# Editing a nanobody against an FeS cluster biogenesis protein

The starting design is a 126-residue nanobody that lies along the edge of a strand in its target, an FeS cluster biogenesis domain-containing protein from Thermoactinomycetaceae. All structures and binding outcomes here come from computation, and none has been measured.

Target sequence: MKISTEANEFLKKLMKKRNKSGIRIGYNESSTCGLSNFNLIFDHFKNGDYVKVKNGLTIYYRDDVASYLHRLYISFENGRLELRDIE

Starting nanobody, numbered sequentially along the chain: QVQLVESGGGLVQAGGSLRLSCAASGRTLSTYNVGWFRQAPGKEREIVGAIDGSGSQTYYADSVRGRVTISRDYAQNTVYLQMNSLKPEDTAVYYCAAERSRGGDFTFRVNGDGYWGQGTQVTVSS

Modelled complex:
Amino acid sequence: MKISTEANEFLKKLMKKRNKSGIRIGYNESSTCGLSNFNLIFDHFKNGDYVKVKNGLTIYYRDDVASYLHRLYISFENGRLELRDIE
Amino acid sequence: QVQLVESGGGLVQAGGSLRLSCAASGRTLSTYNVGWFRQAPGKEREIVGAIDGSGSQTYYADSVRGRVTISRDYAQNTVYLQMNSLKPEDTAVYYCAAERSRGGDFTFRVNGDGYWGQGTQVTVSS
Repeated sequence: MKISTEANEFLKKLMKKRNKSGIRIGYNESSTCGLSNFNLIFDHFKNGDYVKVKNGLTIYYRDDVASYLHRLYISFENGRLELRDIE
Repeated sequence: QVQLVESGGGLVQAGGSLRLSCAASGRTLSTYNVGWFRQAPGKEREIVGAIDGSGSQTYYADSVRGRVTISRDYAQNTVYLQMNSLKPEDTAVYYCAAERSRGGDFTFRVNGDGYWGQGTQVTVSS
């Protein structure tokens, strides 16, 4: 998993604004497209989570995401977060 | 198998300090990342901070940054959480967790198959 500096700063600010302790990464497995299958919400820890800390950002995810997470690149461009599959 | 025992909790007045211990038996923690978590009454469990196996990398949550320090004692196979300037909102049960080091990120599985202690209660009075 990789996060650009700008995306990291944006997510930390928005996490505080929404009063959430981290981000939650989801993956909707589609047979046709891996790049659009990642999703991101702001959330708290839930029982059964993996808890990852990267560049001071707390990230929650489940077993169904764990094998895909290394492929995720999060960037912030033109006022938008971008979630891309890079491998 | 690694077994973890937290200790050092208690009742302390606001502004005070406590040092929590996470002692391991069965295996050395030197190749494990260790995380401290807490759960306040009526709230979800949250990460407080973490230290890697070598002690070279640490993480602290914003809610405690500047007030806590995590350290290791390899000879005693123990990880410490030093908490200073304690506030009533620090009142919680504190847990340690160990996960084998895997690259540069801290990753903990916070579910029944992880290595968790039973927790130690910290109560901060006003």

In the binder's CDR3 loop, Phe106, Phe108 and Val110 form backbone hydrogen bonds with target Val53, Val51 and Asp49, respectively. Between them, binder Thr107 hydrogen-bonds to target Lys52, and binder Arg109 rests on target Tyr50 and pairs with target Asp63. Binder Asp105 makes salt bridges to target Lys52 and Lys54.

From CDR2, Tyr59 lies against target Val53 and Gly56 and hydrogen-bonds to target Thr58. The framework joins in too: its Phe37, Glu44 and Arg45 touch target Val51, His44 and Phe45, respectively, and its Asp62 pairs with target Lys16.

## CDR3 beside the target's lysines

Round 1 tries Asp105Tyr, which is predicted to weaken binding. The aspartate offered a negative charge to target Lys52 and Lys54, whereas tyrosine is neutral and bulky. The variant has no reliable pose, so lost charge pairing is only a likely explanation.

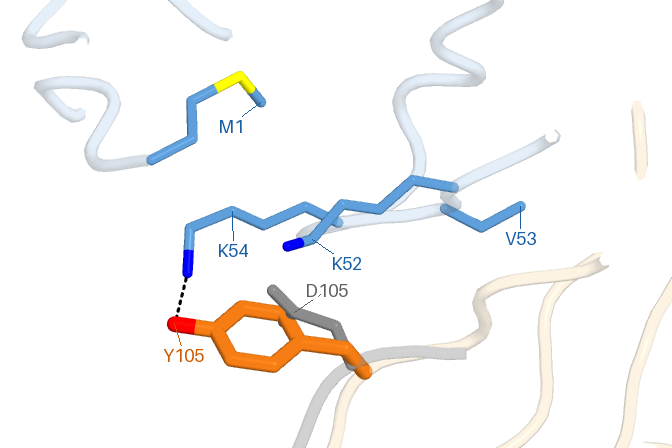
Asp105Tyr near target Lys52, Val53 and Lys54, with the old side chain in gray, the new one in orange and target residues in blue. Each close-up shows one of several predicted models, with close polar atoms joined by dashes; a bond that most other predictions lack is treated as absent in the text.

Round 2 combines Asp105Thr/Phe106Val, and the modelled interface deteriorates. Threonine removes the same charge, while valine shortens the side chain that covered target Val53. Again the binder cannot be placed with confidence, and either edit could be responsible.

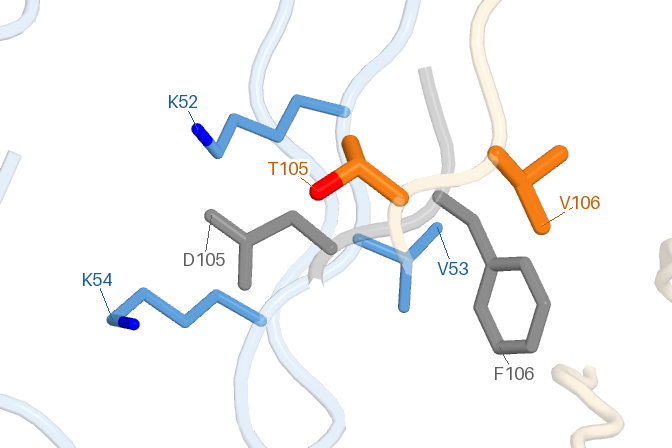
Asp105Thr/Phe106Val beside target Lys52, Val53 and Lys54.

In round 3, Phe106Met is predicted to be strongly advantageous and gives a new best design so far. Methionine keeps both the backbone hydrogen bond and the packing against target Val53. Elsewhere, binder Ile47 now meets target Thr58, and binder Thr107 meets target Tyr50. A flexible hydrophobic chain may let the surfaces settle together more easily than a rigid ring does.

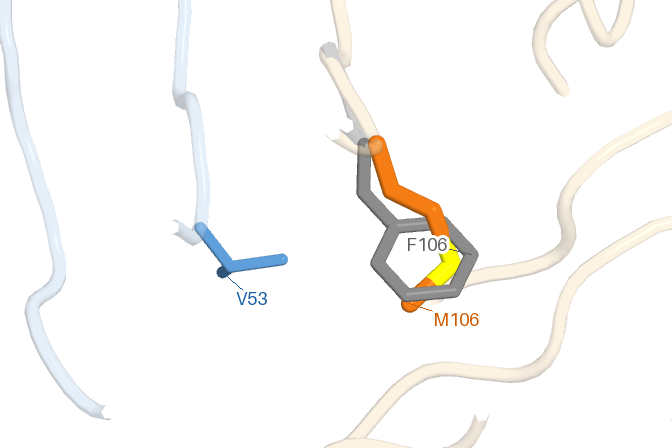
Phe106Met next to target Val53.

Round 4 repeats Asp105Tyr with Met106 in place, and it is predicted to be severely damaging. The aspartate had been lying against target Lys52 and Lys54, with a salt bridge to the latter. With tyrosine the pose is once more uncertain, suggesting that this spot favors a small acid whichever of the two neighbors it has.

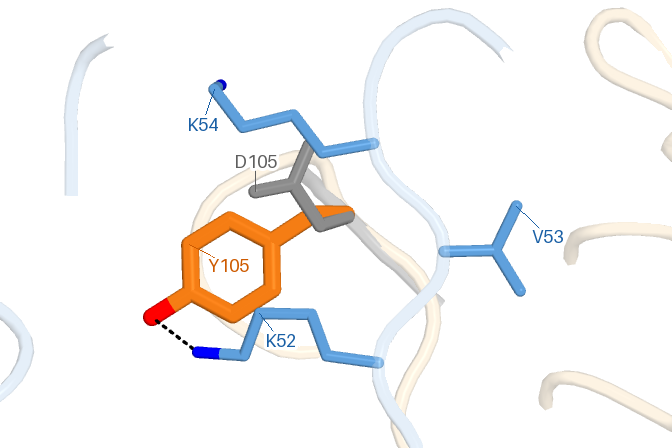
Asp105Tyr alongside target Lys52, Val53 and Lys54.

## The flanks of CDR3

Ser101Glu, in round 5, is predicted to weaken binding. Neither side chain holds a lasting contact with the target, yet binder Glu44, Ile47 and Thr107 lose their packing on target His44, Thr58 and Tyr50. The effect may pass through the shape of the loop, but nothing local explains it.

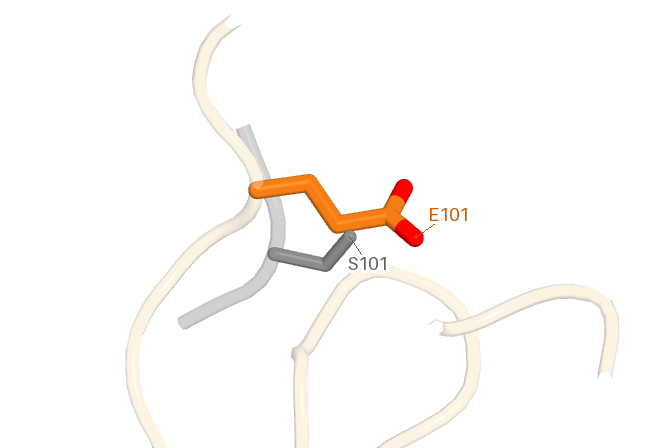
Ser101Glu, with no target residue near enough to draw.

With Asn111Leu/Asp113Glu in round 6, the modelled interface improves, and both edits join the best design so far. Binder Asn111 only grazed target Asn47 and Gly48, and leucine finds no stable partner. Glutamate, one carbon longer than aspartate, reaches target Asn47 for a new hydrogen bond. That bond might help, though the pair does not reveal which edit matters.

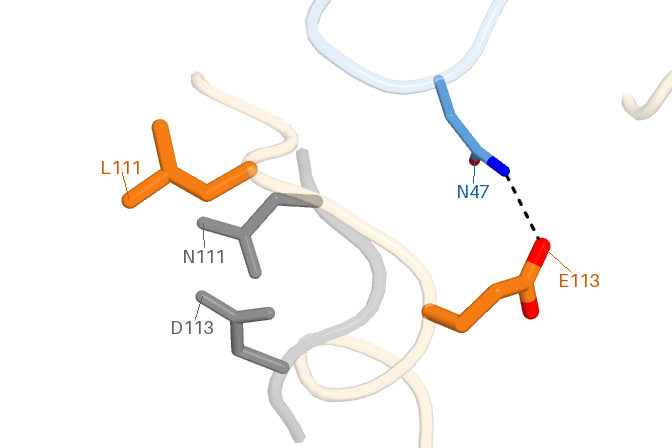
Asn111Leu/Asp113Glu near target Asn47, with the old binder superimposed on the new pose.

## CDR2 and CDR3 along the target strand

Round 7 brings Tyr59Trp/Val110Gly, predicted to weaken binding greatly. Tryptophan still covers target Val53 and Gly56, but lacks the tyrosine's hydrogen bond to target Thr58 and its contact with target Leu57. Binder Val110 had packed against target Phe45 and made backbone bonds to target Gly48 and Asp49, whereas glycine merely brushes that loop. Both sites lose something, so the blame cannot be divided.

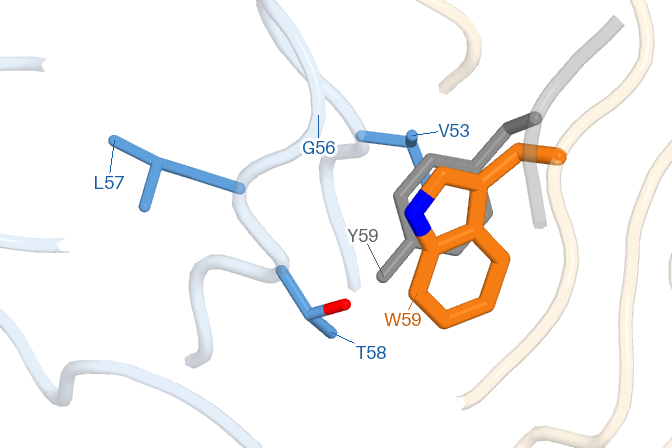
Tyr59Trp among target Val53, Gly56, Leu57 and Thr58.

In round 8, Glu99Ile/Asp105Thr makes the modelled interface deteriorate sharply. Binder Glu99 had no consistent target contact, while Asp105 paired with target Lys54. No dependable pose emerges. The result fits the other neutral replacements at 105, although isoleucine at 99 could also disturb the loop.

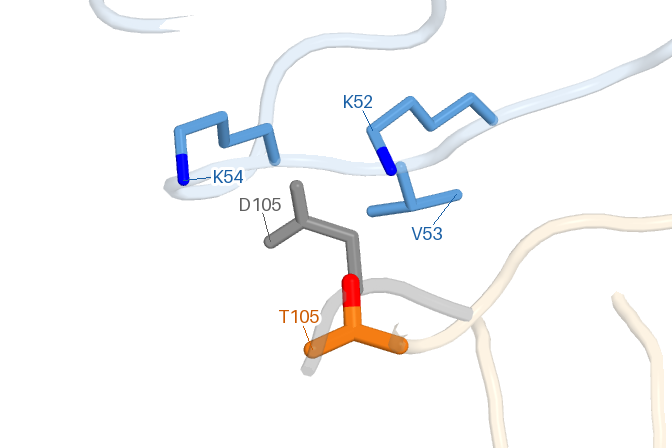
Asp105Thr near target Lys52, Val53 and Lys54.

Round 9 tests Leu111Ile, which is predicted to be damaging. Neither isomer stays in contact with the target, so the contacts offer no explanation. Isoleucine branches closer to the backbone and might alter how CDR3 bends.

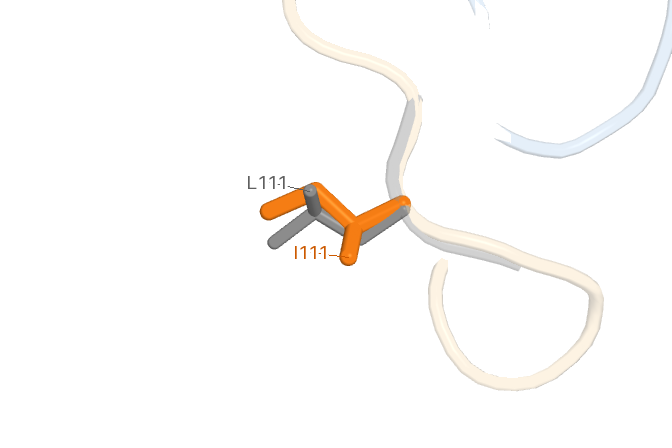
Leu111Ile, with no target residue within drawing range.

For Thr107Met/Gly112Thr in round 10, the prediction is much weaker binding. Binder Thr107 packed on target Tyr50 and hydrogen-bonded to target Lys52; methionine has no hydroxyl and only skims the strand. Threonine at 112 loses the glycine's faint touch on target Asn47 and Gly48 and may restrict the backbone. Binder Phe37 also leaves target Val51. Either edit could have unsettled the fit.

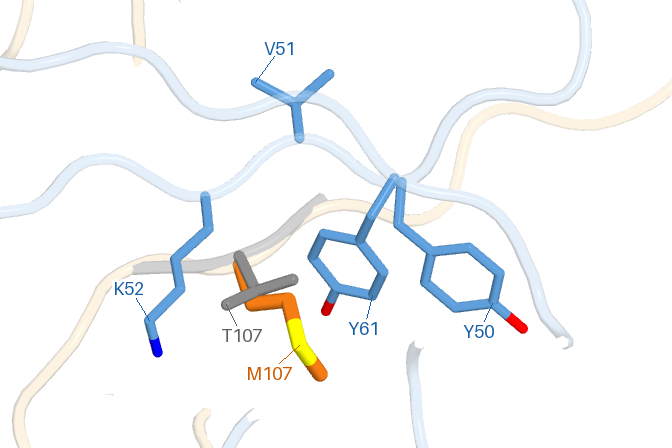
Thr107Met beside target Tyr50, Val51, Lys52 and Tyr61.

Round 11 pairs Tyr59Leu/Met106Ile, and the modelled interface deteriorates. Leucine keeps the contact with target Val53 but gives up those with target Gly56, Leu57 and Thr58. Isoleucine loses both the packing and the backbone bond that methionine had with target Val53. Binder Asp62 gains a salt bridge to target Lys12 and a backbone bond to target Gly56, which suggests that the nanobody has shifted.

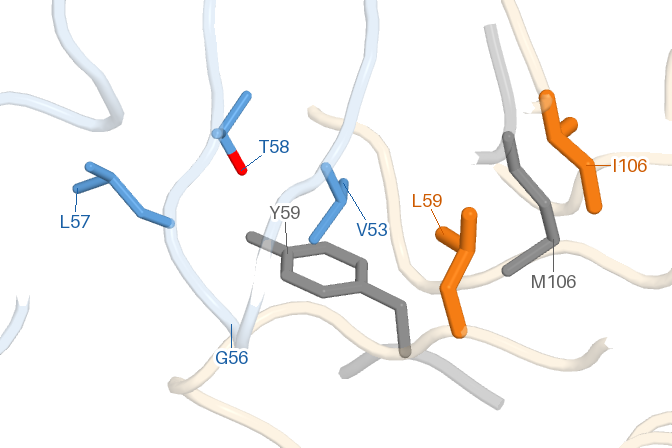
Tyr59Leu/Met106Ile near target Val53, Gly56, Leu57 and Thr58.

Glu113Lys, the edit in round 12, is predicted to be highly damaging. The hydrogen bond to target Asn47 disappears, and lysine finds no replacement. Binder Phe37, Met106 and Thr107 also lose packing along the target strand, so the charge reversal seems to disturb more than its immediate surroundings.

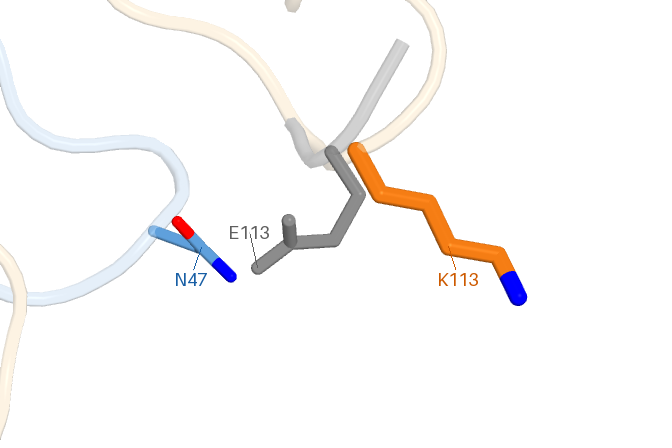
Glu113Lys near target Asn47.

Round 13 takes Tyr59Leu alone, and predicted binding falls steeply. Again leucine reaches only target Val53, while binder Phe37, Asp105 and Met106 lose their packing on target Val51, Lys54 and Val53. Tyrosine probably suits this site because its ring spans the target's turn while its hydroxyl can bond to target Thr58. The contacts leave it unclear why the loss was milder with Ile106 present.

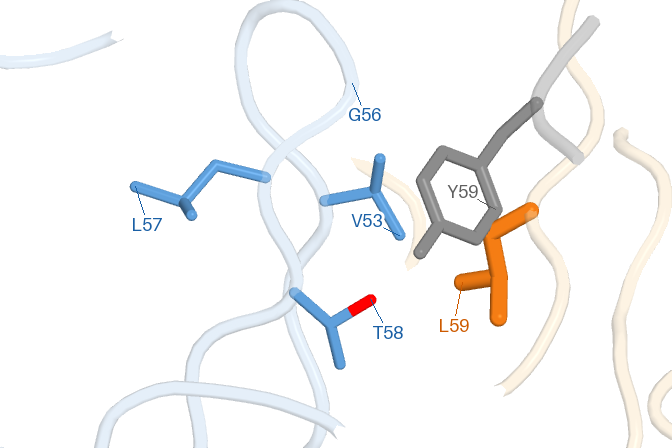
Tyr59Leu among target Val53, Gly56, Leu57 and Thr58.

## CDR3 at the target's Phe45 loop

With Thr107Ser/Val110Ala in round 14, the modelled interface deteriorates markedly. Serine touches target Lys52 but loses the threonine's hydrogen bond to it and the packing on target Tyr50. Alanine still meets target Phe45 and keeps the backbone bond to target Asp49, though not the one to Gly48. Trimming both side chains may loosen the fit, but their separate effects are unknown.

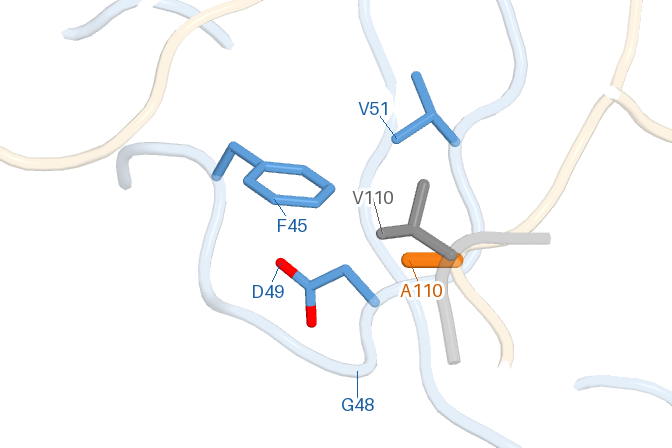
Val110Ala beside target Phe45, Gly48, Asp49 and Val51.

Round 15 introduces Val110Arg, predicted to weaken binding substantially. Arginine lies against target Gly48 and Tyr50 and gains a salt bridge to target Asp63. However, the valine's contact with target Phe45 and its backbone bonds are gone, and binder Glu44, Ile47 and Thr107 lose packing too. A long, charged side chain appears to fit poorly here even when it finds a partner.

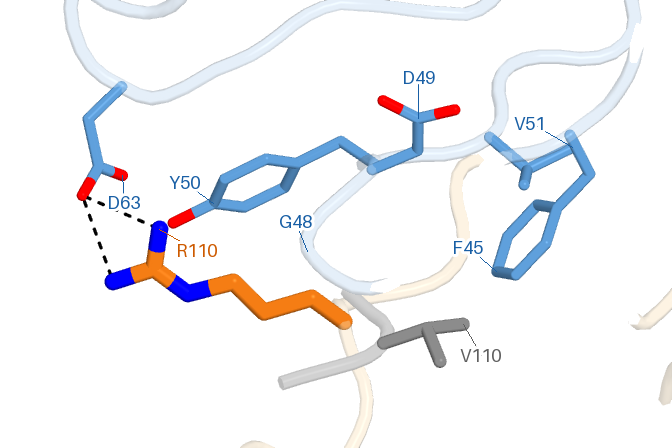
Val110Arg with target Phe45, Gly48, Asp49, Tyr50 and Asp63.

In round 16, Val110Pro is predicted to strengthen binding and is carried into the best design so far. Proline has no backbone NH to donate, and the valine's backbone bonds give way to packing against target Gly48, Asp49 and Tyr50. Binder Leu111 now rests on target Phe45. The gain comes even though binder Thr107 leaves target Tyr50 and binder Glu113 lets go of target Asn47. Proline's compact ring may hold the loop in a shape that fits, which glycine, alanine and arginine would not enforce.

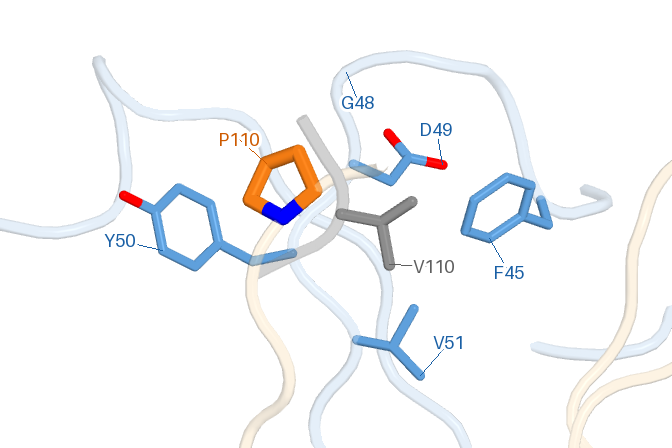
Val110Pro against target Gly48, Asp49 and Tyr50, with Phe45 and Val51 nearby.

Round 17 restores the original residue with Leu111Asn, which is predicted to be tolerated with little change, so leucine stays. The packing on target Phe45 is lost. Binder Glu113 gains a hydrogen bond to target Tyr50 but also comes near the like-charged target Asp63. These changes may offset one another, or the leucine contact may simply add little.

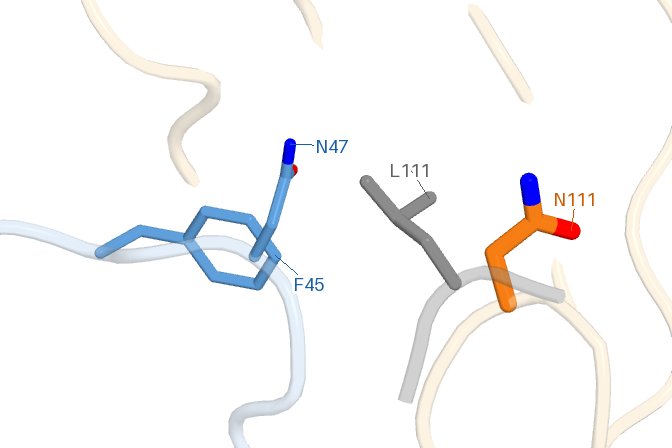
Leu111Asn near target Phe45 and Asn47.

## The whole interface

The best design overall comes from round 16 and carries Phe106Met/Val110Pro/Asn111Leu/Asp113Glu. Its interface is modelled with confidence, and it is predicted to bind much better than the starting nanobody.

Final sequence: QVQLVESGGGLVQAGGSLRLSCAASGRTLSTYNVGWFRQAPGKEREIVGAIDGSGSQTYYADSVRGRVTISRDYAQNTVYLQMNSLKPEDTAVYYCAAERSRGGDMTFRPLGEGYWGQGTQVTVSS

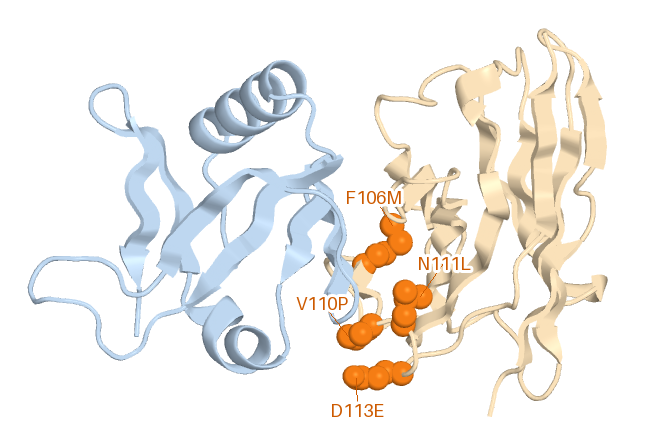
The final complex, with the target in pale blue, the binder in pale orange and side chains that differ from the start as orange spheres.

The predictions favor a binder whose CDR3 runs along the target strand from Tyr50 to Lys54, with backbone bonds from binder positions 106 and 108 to target Val53 and Val51. They favor a small acid at 105 facing the target's lysines, a flexible hydrophobic methionine at 106, and proline at 110 against target Gly48 to Tyr50. Threonine at 107, bonded to target Lys52, looks worth keeping, although it was only replaced alongside other edits. In CDR2, the preferred residue at 59 is tyrosine, offering both a ring and a hydroxyl. Binder Phe37, Arg45, Ile47, Asp62 and Arg109 complete the interface but were never varied.

Position 111 accepts leucine or asparagine once Pro110 is present. At 113, glutamate fares far better than lysine, though its bond to target Asn47 is dispensable. The predictions argue against removing the charge at 105, replacing Tyr59 with leucine, or placing arginine at 110. They also disfavor glutamate at 101 and isoleucine at 111, where even side chains without steady target contacts change the modelled outcome.